User: The target is large ribosomal subunit protein mL53: MAAGRRVALRAVRDVTVRFCPFDGNVRSVREFLAAIGTEKARLTNSNCQIVADVRHDTSEPVVNVTFNDGEKLTMKGTNLTFKELISFFSERCAMKGDPQAQETMVSK

The starting binder is a nanobody: QLQLVESGGGLVQAGGSMRLSCAASGSISGYLTGWHRQAPGKQRELVAAIDDVIPLYDDSVKGRFTISRDNTKNTVYLQMNSLKVEDTAVYYCARLDYDLGNKIYWGQGTQVTVSS

Here is the predicted structure of the unmutated complex.
Amino acid sequence: MAAGRRVALRAVRDVTVRFCPFDGNVRSVREFLAAIGTEKARLTNSNCQIVADVRHDTSEPVVNVTFNDGEKLTMKGTNLTFKELISFFSERCAMKGDPQAQETMVSK
Amino acid sequence: QLQLVESGGGLVQAGGSMRLSCAASGSISGYLTGWHRQAPGKQRELVAAIDDVIPLYDDSVKGRFTISRDNTKNTVYLQMNSLKVEDTAVYYCARLDYDLGNKIYWGQGTQVTVSS
């Protein structure tokens, strides 16, 4: 289980992951939060703020990313798998010149 | 049938500390286990939860409460520090079983009362 995907946060200013932990549709966003919150990931950008916004109001799971250039990415997690969340996130990081994000996109 | 047994509740002065335990009759590995609380006249609300991935906290308890587990004892703990009167509630252990249609098992609850 420790052999998860390598994640880079060099282009990322902050990430907020909102979800209701006891809802059944949130496993993908919980796994995403864990993947970006690893020591390896955080060492790529110690200034990136990662926030878990834990709810108990049945609200839909959402990942909000703000990049250093001000661009925002919103991923609604209800119908996205963990792999899809990582793929969309890494694609945007790669477009912003993060070479490690490019490695993540081609990893199998 | 899975059973969850809470212990450790009681009376405490504001600013004090208390530790709750939730002993499960089966493995907690691979499941989300945590604590909800219900104050008089309010809806039951999430406090903290933990699984194989990361611990999670409601904003109202971040920095004051710590959830942990011991998989060898099938037990989840909630360390509550800097307690406030508004933390007064019945605290329930809960476990979410994704494999059983997202069934939530609940304990019977333990009363925590914080006096000013």

Where do they meet?

Expert: The site spans the target's helical R27, R30, L33 and A34, strand residues F19 and V51 to V54, and loop residues P21 to G24 and H56. Binder L32, H36, L46, A49, A94, L96 and I104 surround target F22. Numbering is sequential along each chain, not by an antibody scheme. All structures and outcomes here are computed predictions, with nothing measured in a lab.

User: What does D51→E/L56→I/L100→R do to the binder?

Expert: In CDR2, D51 forms a salt bridge with target R30, and L56 rests on target F19, P21 and V54. L100 in CDR3 has no steady contact. The candidate is computed to be unfavorable against the start. It yields no reliable pose, and no single mutation can be blamed.

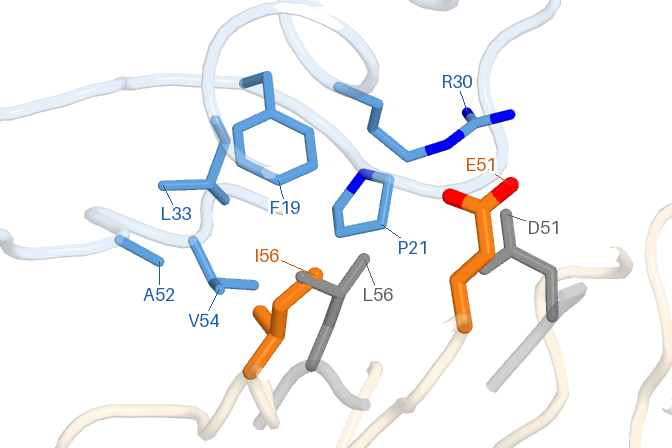
L56→I and D51→E near target F19, P21 and R30, with old side chains gray, new ones orange and target residues blue. Only one of the repeated predictions is pictured each time, with dashes for its possible hydrogen bonds; a bond that most other predictions lack is treated as absent in the text.

User: And G34→S/L56→S/Y98→V?

Expert: G34 in CDR1 grazes target F22, L56 covers the target's F19 patch, and Y98 in CDR3 hydrogen-bonds to target R30. This set is computed to be strongly unfavorable. Its placement is uncertain, but shrinking two contacting side chains may cost packing.

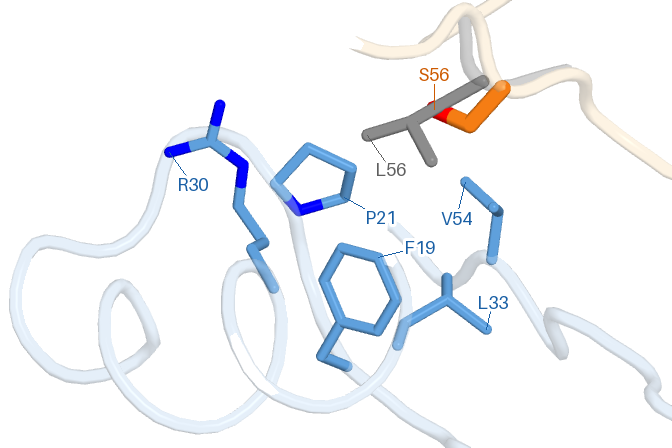
L56→S, overlaid on the earlier pose, near target F19, P21 and V54.

User: What about P55→T/L100→D/N102→S?

Expert: P55 in CDR2 and L100 lack steady contacts, while N102 in CDR3 lies against target G24. The result is computed to be highly unfavorable, so the start remains the running best. No dependable pose emerges, and the old contacts do not explain the drop.

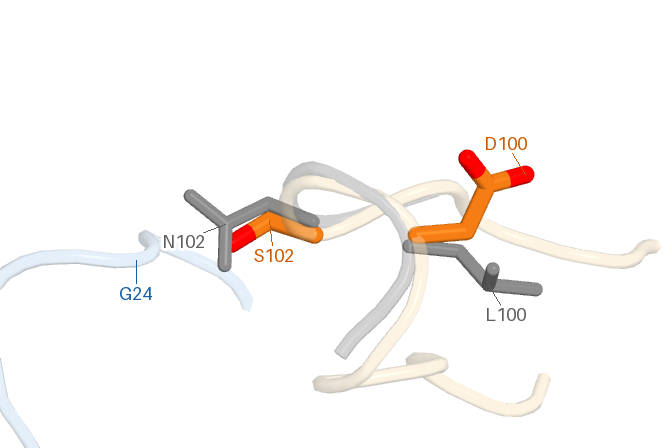
N102→S and L100→D, overlaid on the earlier pose, with target G24.

User: How does D51→E/I54→L/P55→T fare?

Expert: All lie in CDR2: D51 pairs with target R30, I54 touches target L33 and A34, and P55 has no steady partner. Together they are computed to be favorable, and this becomes the running best. E51 keeps the salt bridge, L54 meets target R30 and L33, and T55 still lacks a steady contact. Glutamate's longer reach may suit the arginine, though the credit cannot be divided.

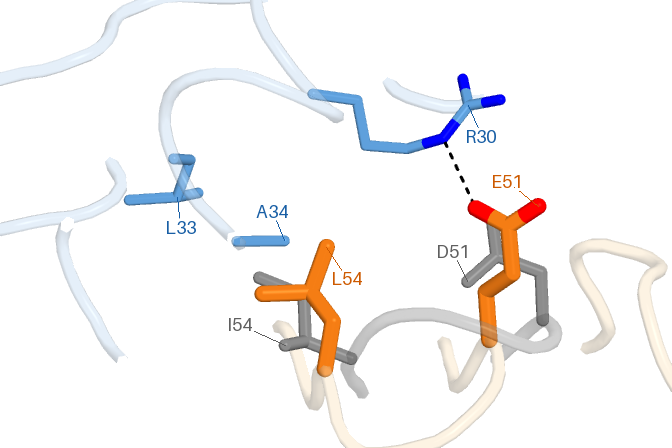
I54→L and D51→E beside target R30, L33 and A34.

User: From there, what does E51→K do?

Expert: E51 pairs with target R30. Lysine is computed to be strongly unfavorable, leaving no trustworthy pose. It probably replaces attraction with repulsion between positive charges.

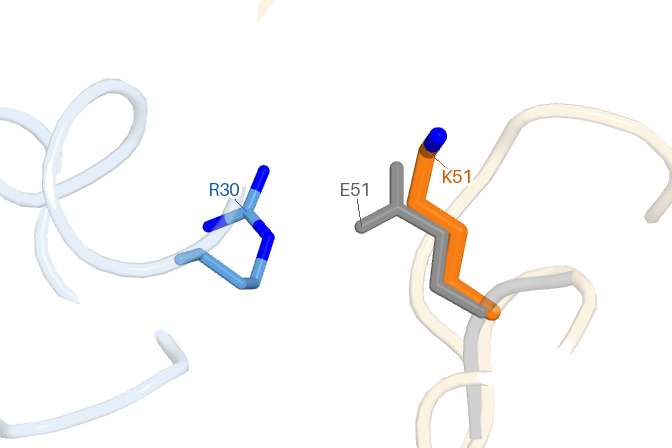
E51→K, overlaid on the earlier pose, beside target R30.

User: And D58→S?

Expert: D58 in CDR2 only brushes target V54 and H56. The mutation is computed to be about neutral and is not kept. S58 grazes target V54, and binder R44 gains a backbone hydrogen bond to target H56. A small polar replacement seems tolerable here.

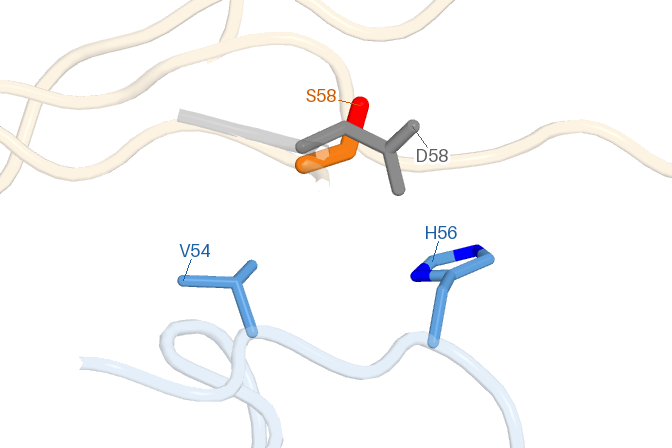
D58→S near target V54 and H56.

User: What about N102→D?

Expert: N102 sits against target G24. Aspartate is computed to make little difference, so asparagine stays. D102 keeps that contact, and binder L32 picks up target R30. Their similar shapes may matter more than charge.

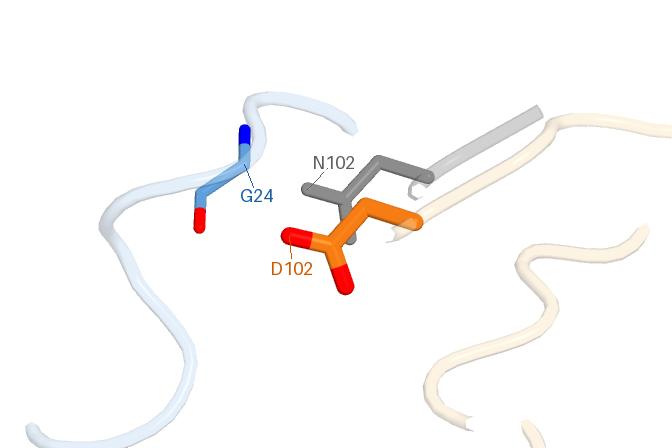
N102→D beside target G24.

User: What happens with L56→M?

Expert: L56 lies on target F19, P21 and V54. Methionine is computed to be unfavorable. It touches the same residues, but binder L54 loses target R30. A longer, flexible chain may fit this hydrophobic patch less snugly.

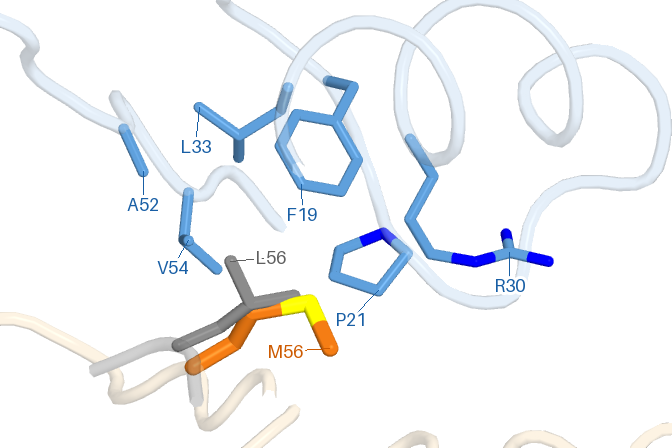
L56→M among target F19, P21, R30 and V54.

User: And L56→V?

Expert: This replaces the same leucine on target F19, P21 and V54, and is computed to be strongly unfavorable. Valine keeps target F19 and V54 but loses P21, although binder L32 gains target R30. It is probably too short to span the patch.

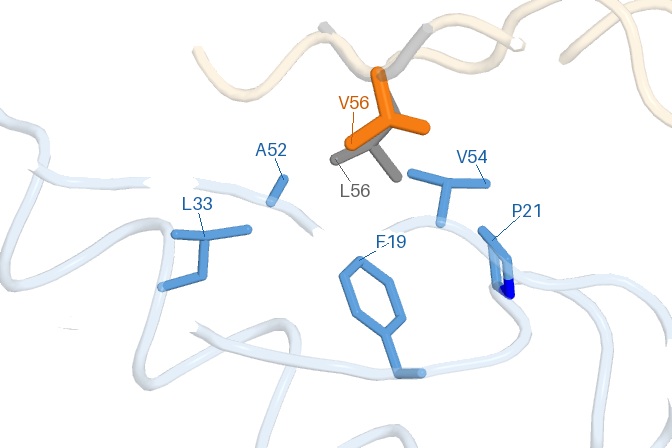
L56→V near target F19, P21 and V54.

User: What about L56→I alone?

Expert: Again the leucine starts on target F19, P21 and V54. Isoleucine is computed to be favorable and joins the running best. It contacts target F19, P21 and R30. Binder L32 gains target R30, binder L54 gains target A34, and binder D58 hydrogen-bonds to target H56. Keeping leucine's volume with different branching may let the surrounding interface settle closer.

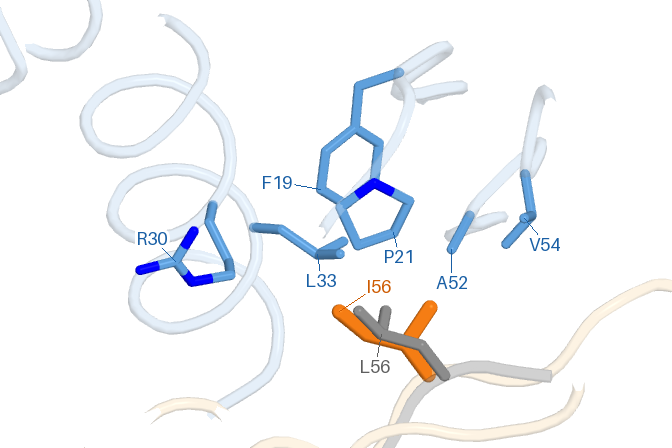
L56→I among target F19, P21, R30 and V54.

User: How does R95→I/L96→I/Y98→W compare with that?

Expert: In CDR3, R95 grazes target F22 and L96 presses against it. Y98 lies along target R27 and R30, hydrogen-bonding to the latter. The combination is computed to be highly unfavorable. With no reliable pose, disruption around target F22 and R30 is only a guess.

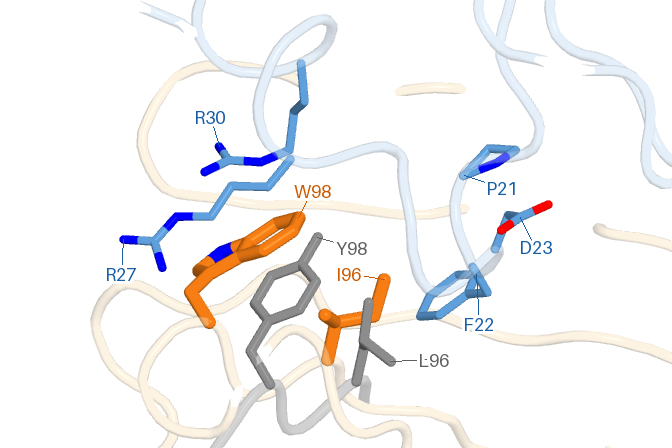
Y98→W and L96→I near target F22, R27 and R30.

User: And D58→F?

Expert: D58 now hydrogen-bonds to target H56. Phenylalanine is computed to be strongly unfavorable. Its ring contacts target V54 and H56 but cannot make that bond. Since serine is tolerated in the earlier background, bulk or lost polarity is a likelier cause than lost charge.

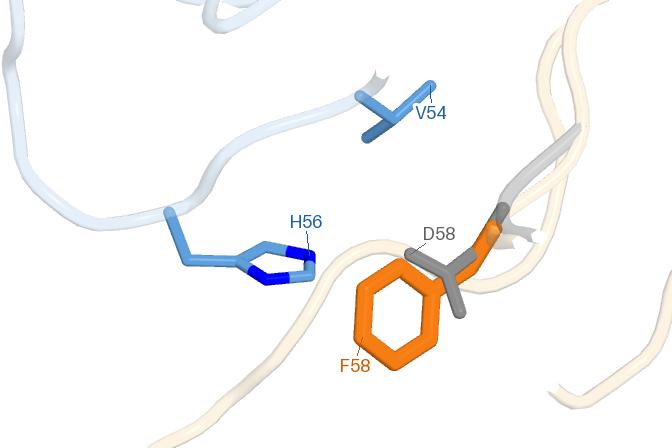
D58→F beside target V54 and H56.

User: What does Y98→W do by itself?

Expert: Y98 touches target R27 and R30, with a hydrogen bond to R30. The swap is computed to be unfavorable. Tryptophan retains only target R27, suggesting that a larger ring cannot replace tyrosine's hold on R30.

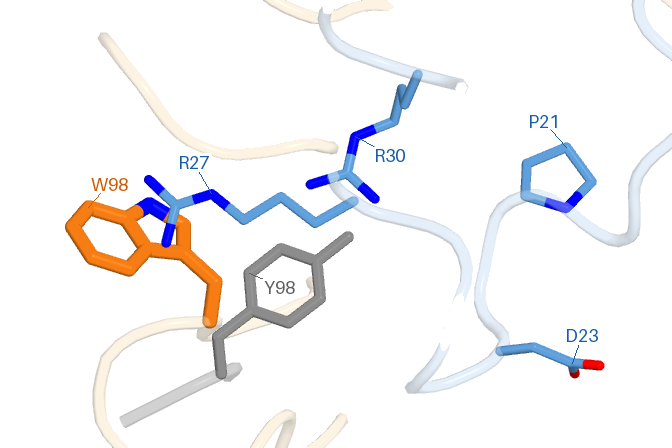
Y98→W near target R27 and R30.

User: What about Y57→W/R95→G/Y98→F?

Expert: Y57 in CDR2 skims target A52 and V54, R95 skims target F22, and Y98 engages target R27 and R30. This candidate is computed to be very unfavorable and cannot be placed confidently. Phenylalanine lacks the hydrogen-bonding hydroxyl and glycine may loosen CDR3, but no mutation is isolated.

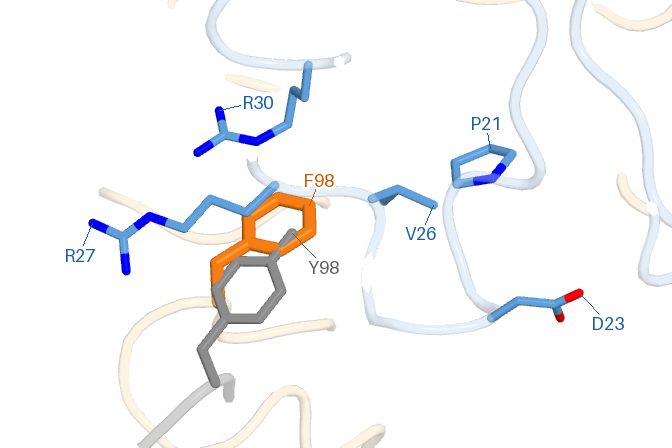
Y98→F near target R27 and R30.

User: And the reversion E51→D?

Expert: E51 makes the salt bridge to target R30. Shortening it is computed to be strongly unfavorable, with no dependable pose. Aspartate makes that bridge in the starting design, so the need for extra reach probably depends on the altered CDR2 around it.

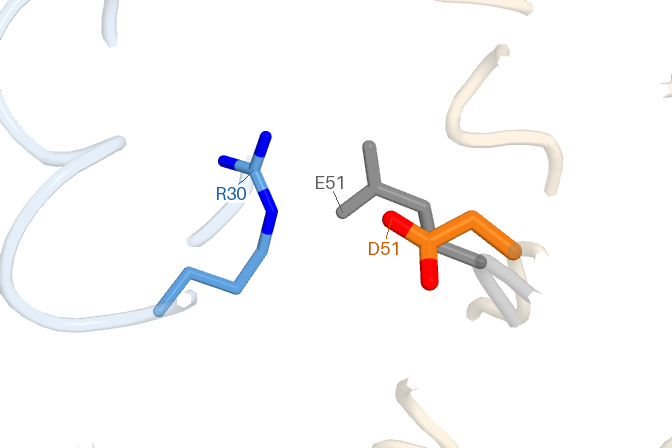
E51→D, overlaid on the earlier pose, beside target R30.

User: How about I56→S?

Expert: I56 nestles against target F19, P21 and R30. Serine is computed to be highly unfavorable. No convincing pose results, probably because a small polar side chain leaves the hydrophobic patch unfilled.

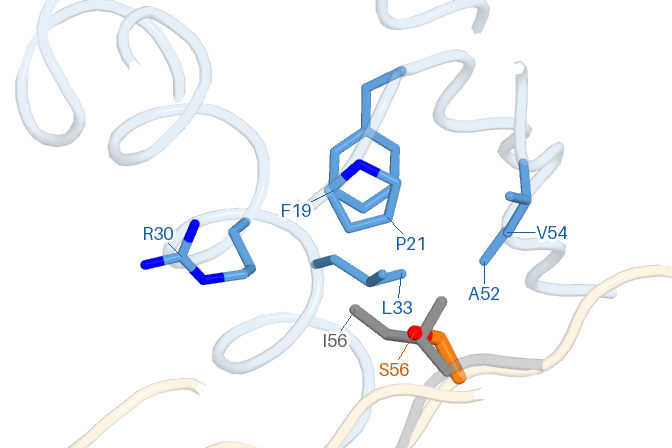
I56→S, overlaid on the earlier pose, near target F19, P21 and R30.

User: Which design is best overall?

Expert: The one carrying D51→E/I54→L/P55→T/L56→I: QLQLVESGGGLVQAGGSMRLSCAASGSISGYLTGWHRQAPGKQRELVAAIEDVLTIYDDSVKGRFTISRDNTKNTVYLQMNSLKVEDTAVYYCARLDYDLGNKIYWGQGTQVTVSS

It is computed to be far more favorable than the start, and its predicted interface is moderately confident. D51→E and L56→I also appear in the unfavorable first candidate, which casts suspicion on L100→R, though positions 54 and 55 differ too.

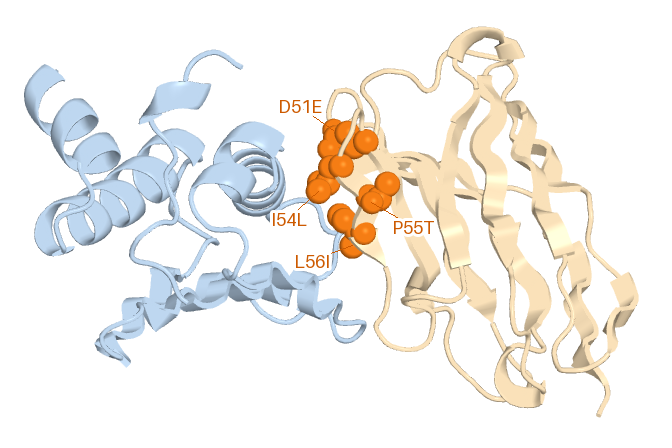
The final complex, with the target pale blue, the binder pale orange and the mutated side chains as orange spheres.

User: What does this target want from a binder?

Expert: The predictions favor surrounding target R30, with binder E51 supplying a long acidic side chain and Y98 a ring and a hydrogen bond. At binder 56, they favor isoleucine against target F19 and P21, ahead of leucine and well ahead of valine or serine, with methionine also falling short. Binder L54 covers target L33 and A34, though its own contribution is not isolated.

The best model keeps target F22 enclosed by the largely hydrophobic binder residues L32, H36, L46, A94, L96 and I104, and a small polar residue at binder 58 beside target H56. The predictions argue against reversing the charge or shortening the side chain at binder 51, shrinking 56, and placing phenylalanine at 58 or tryptophan at 98.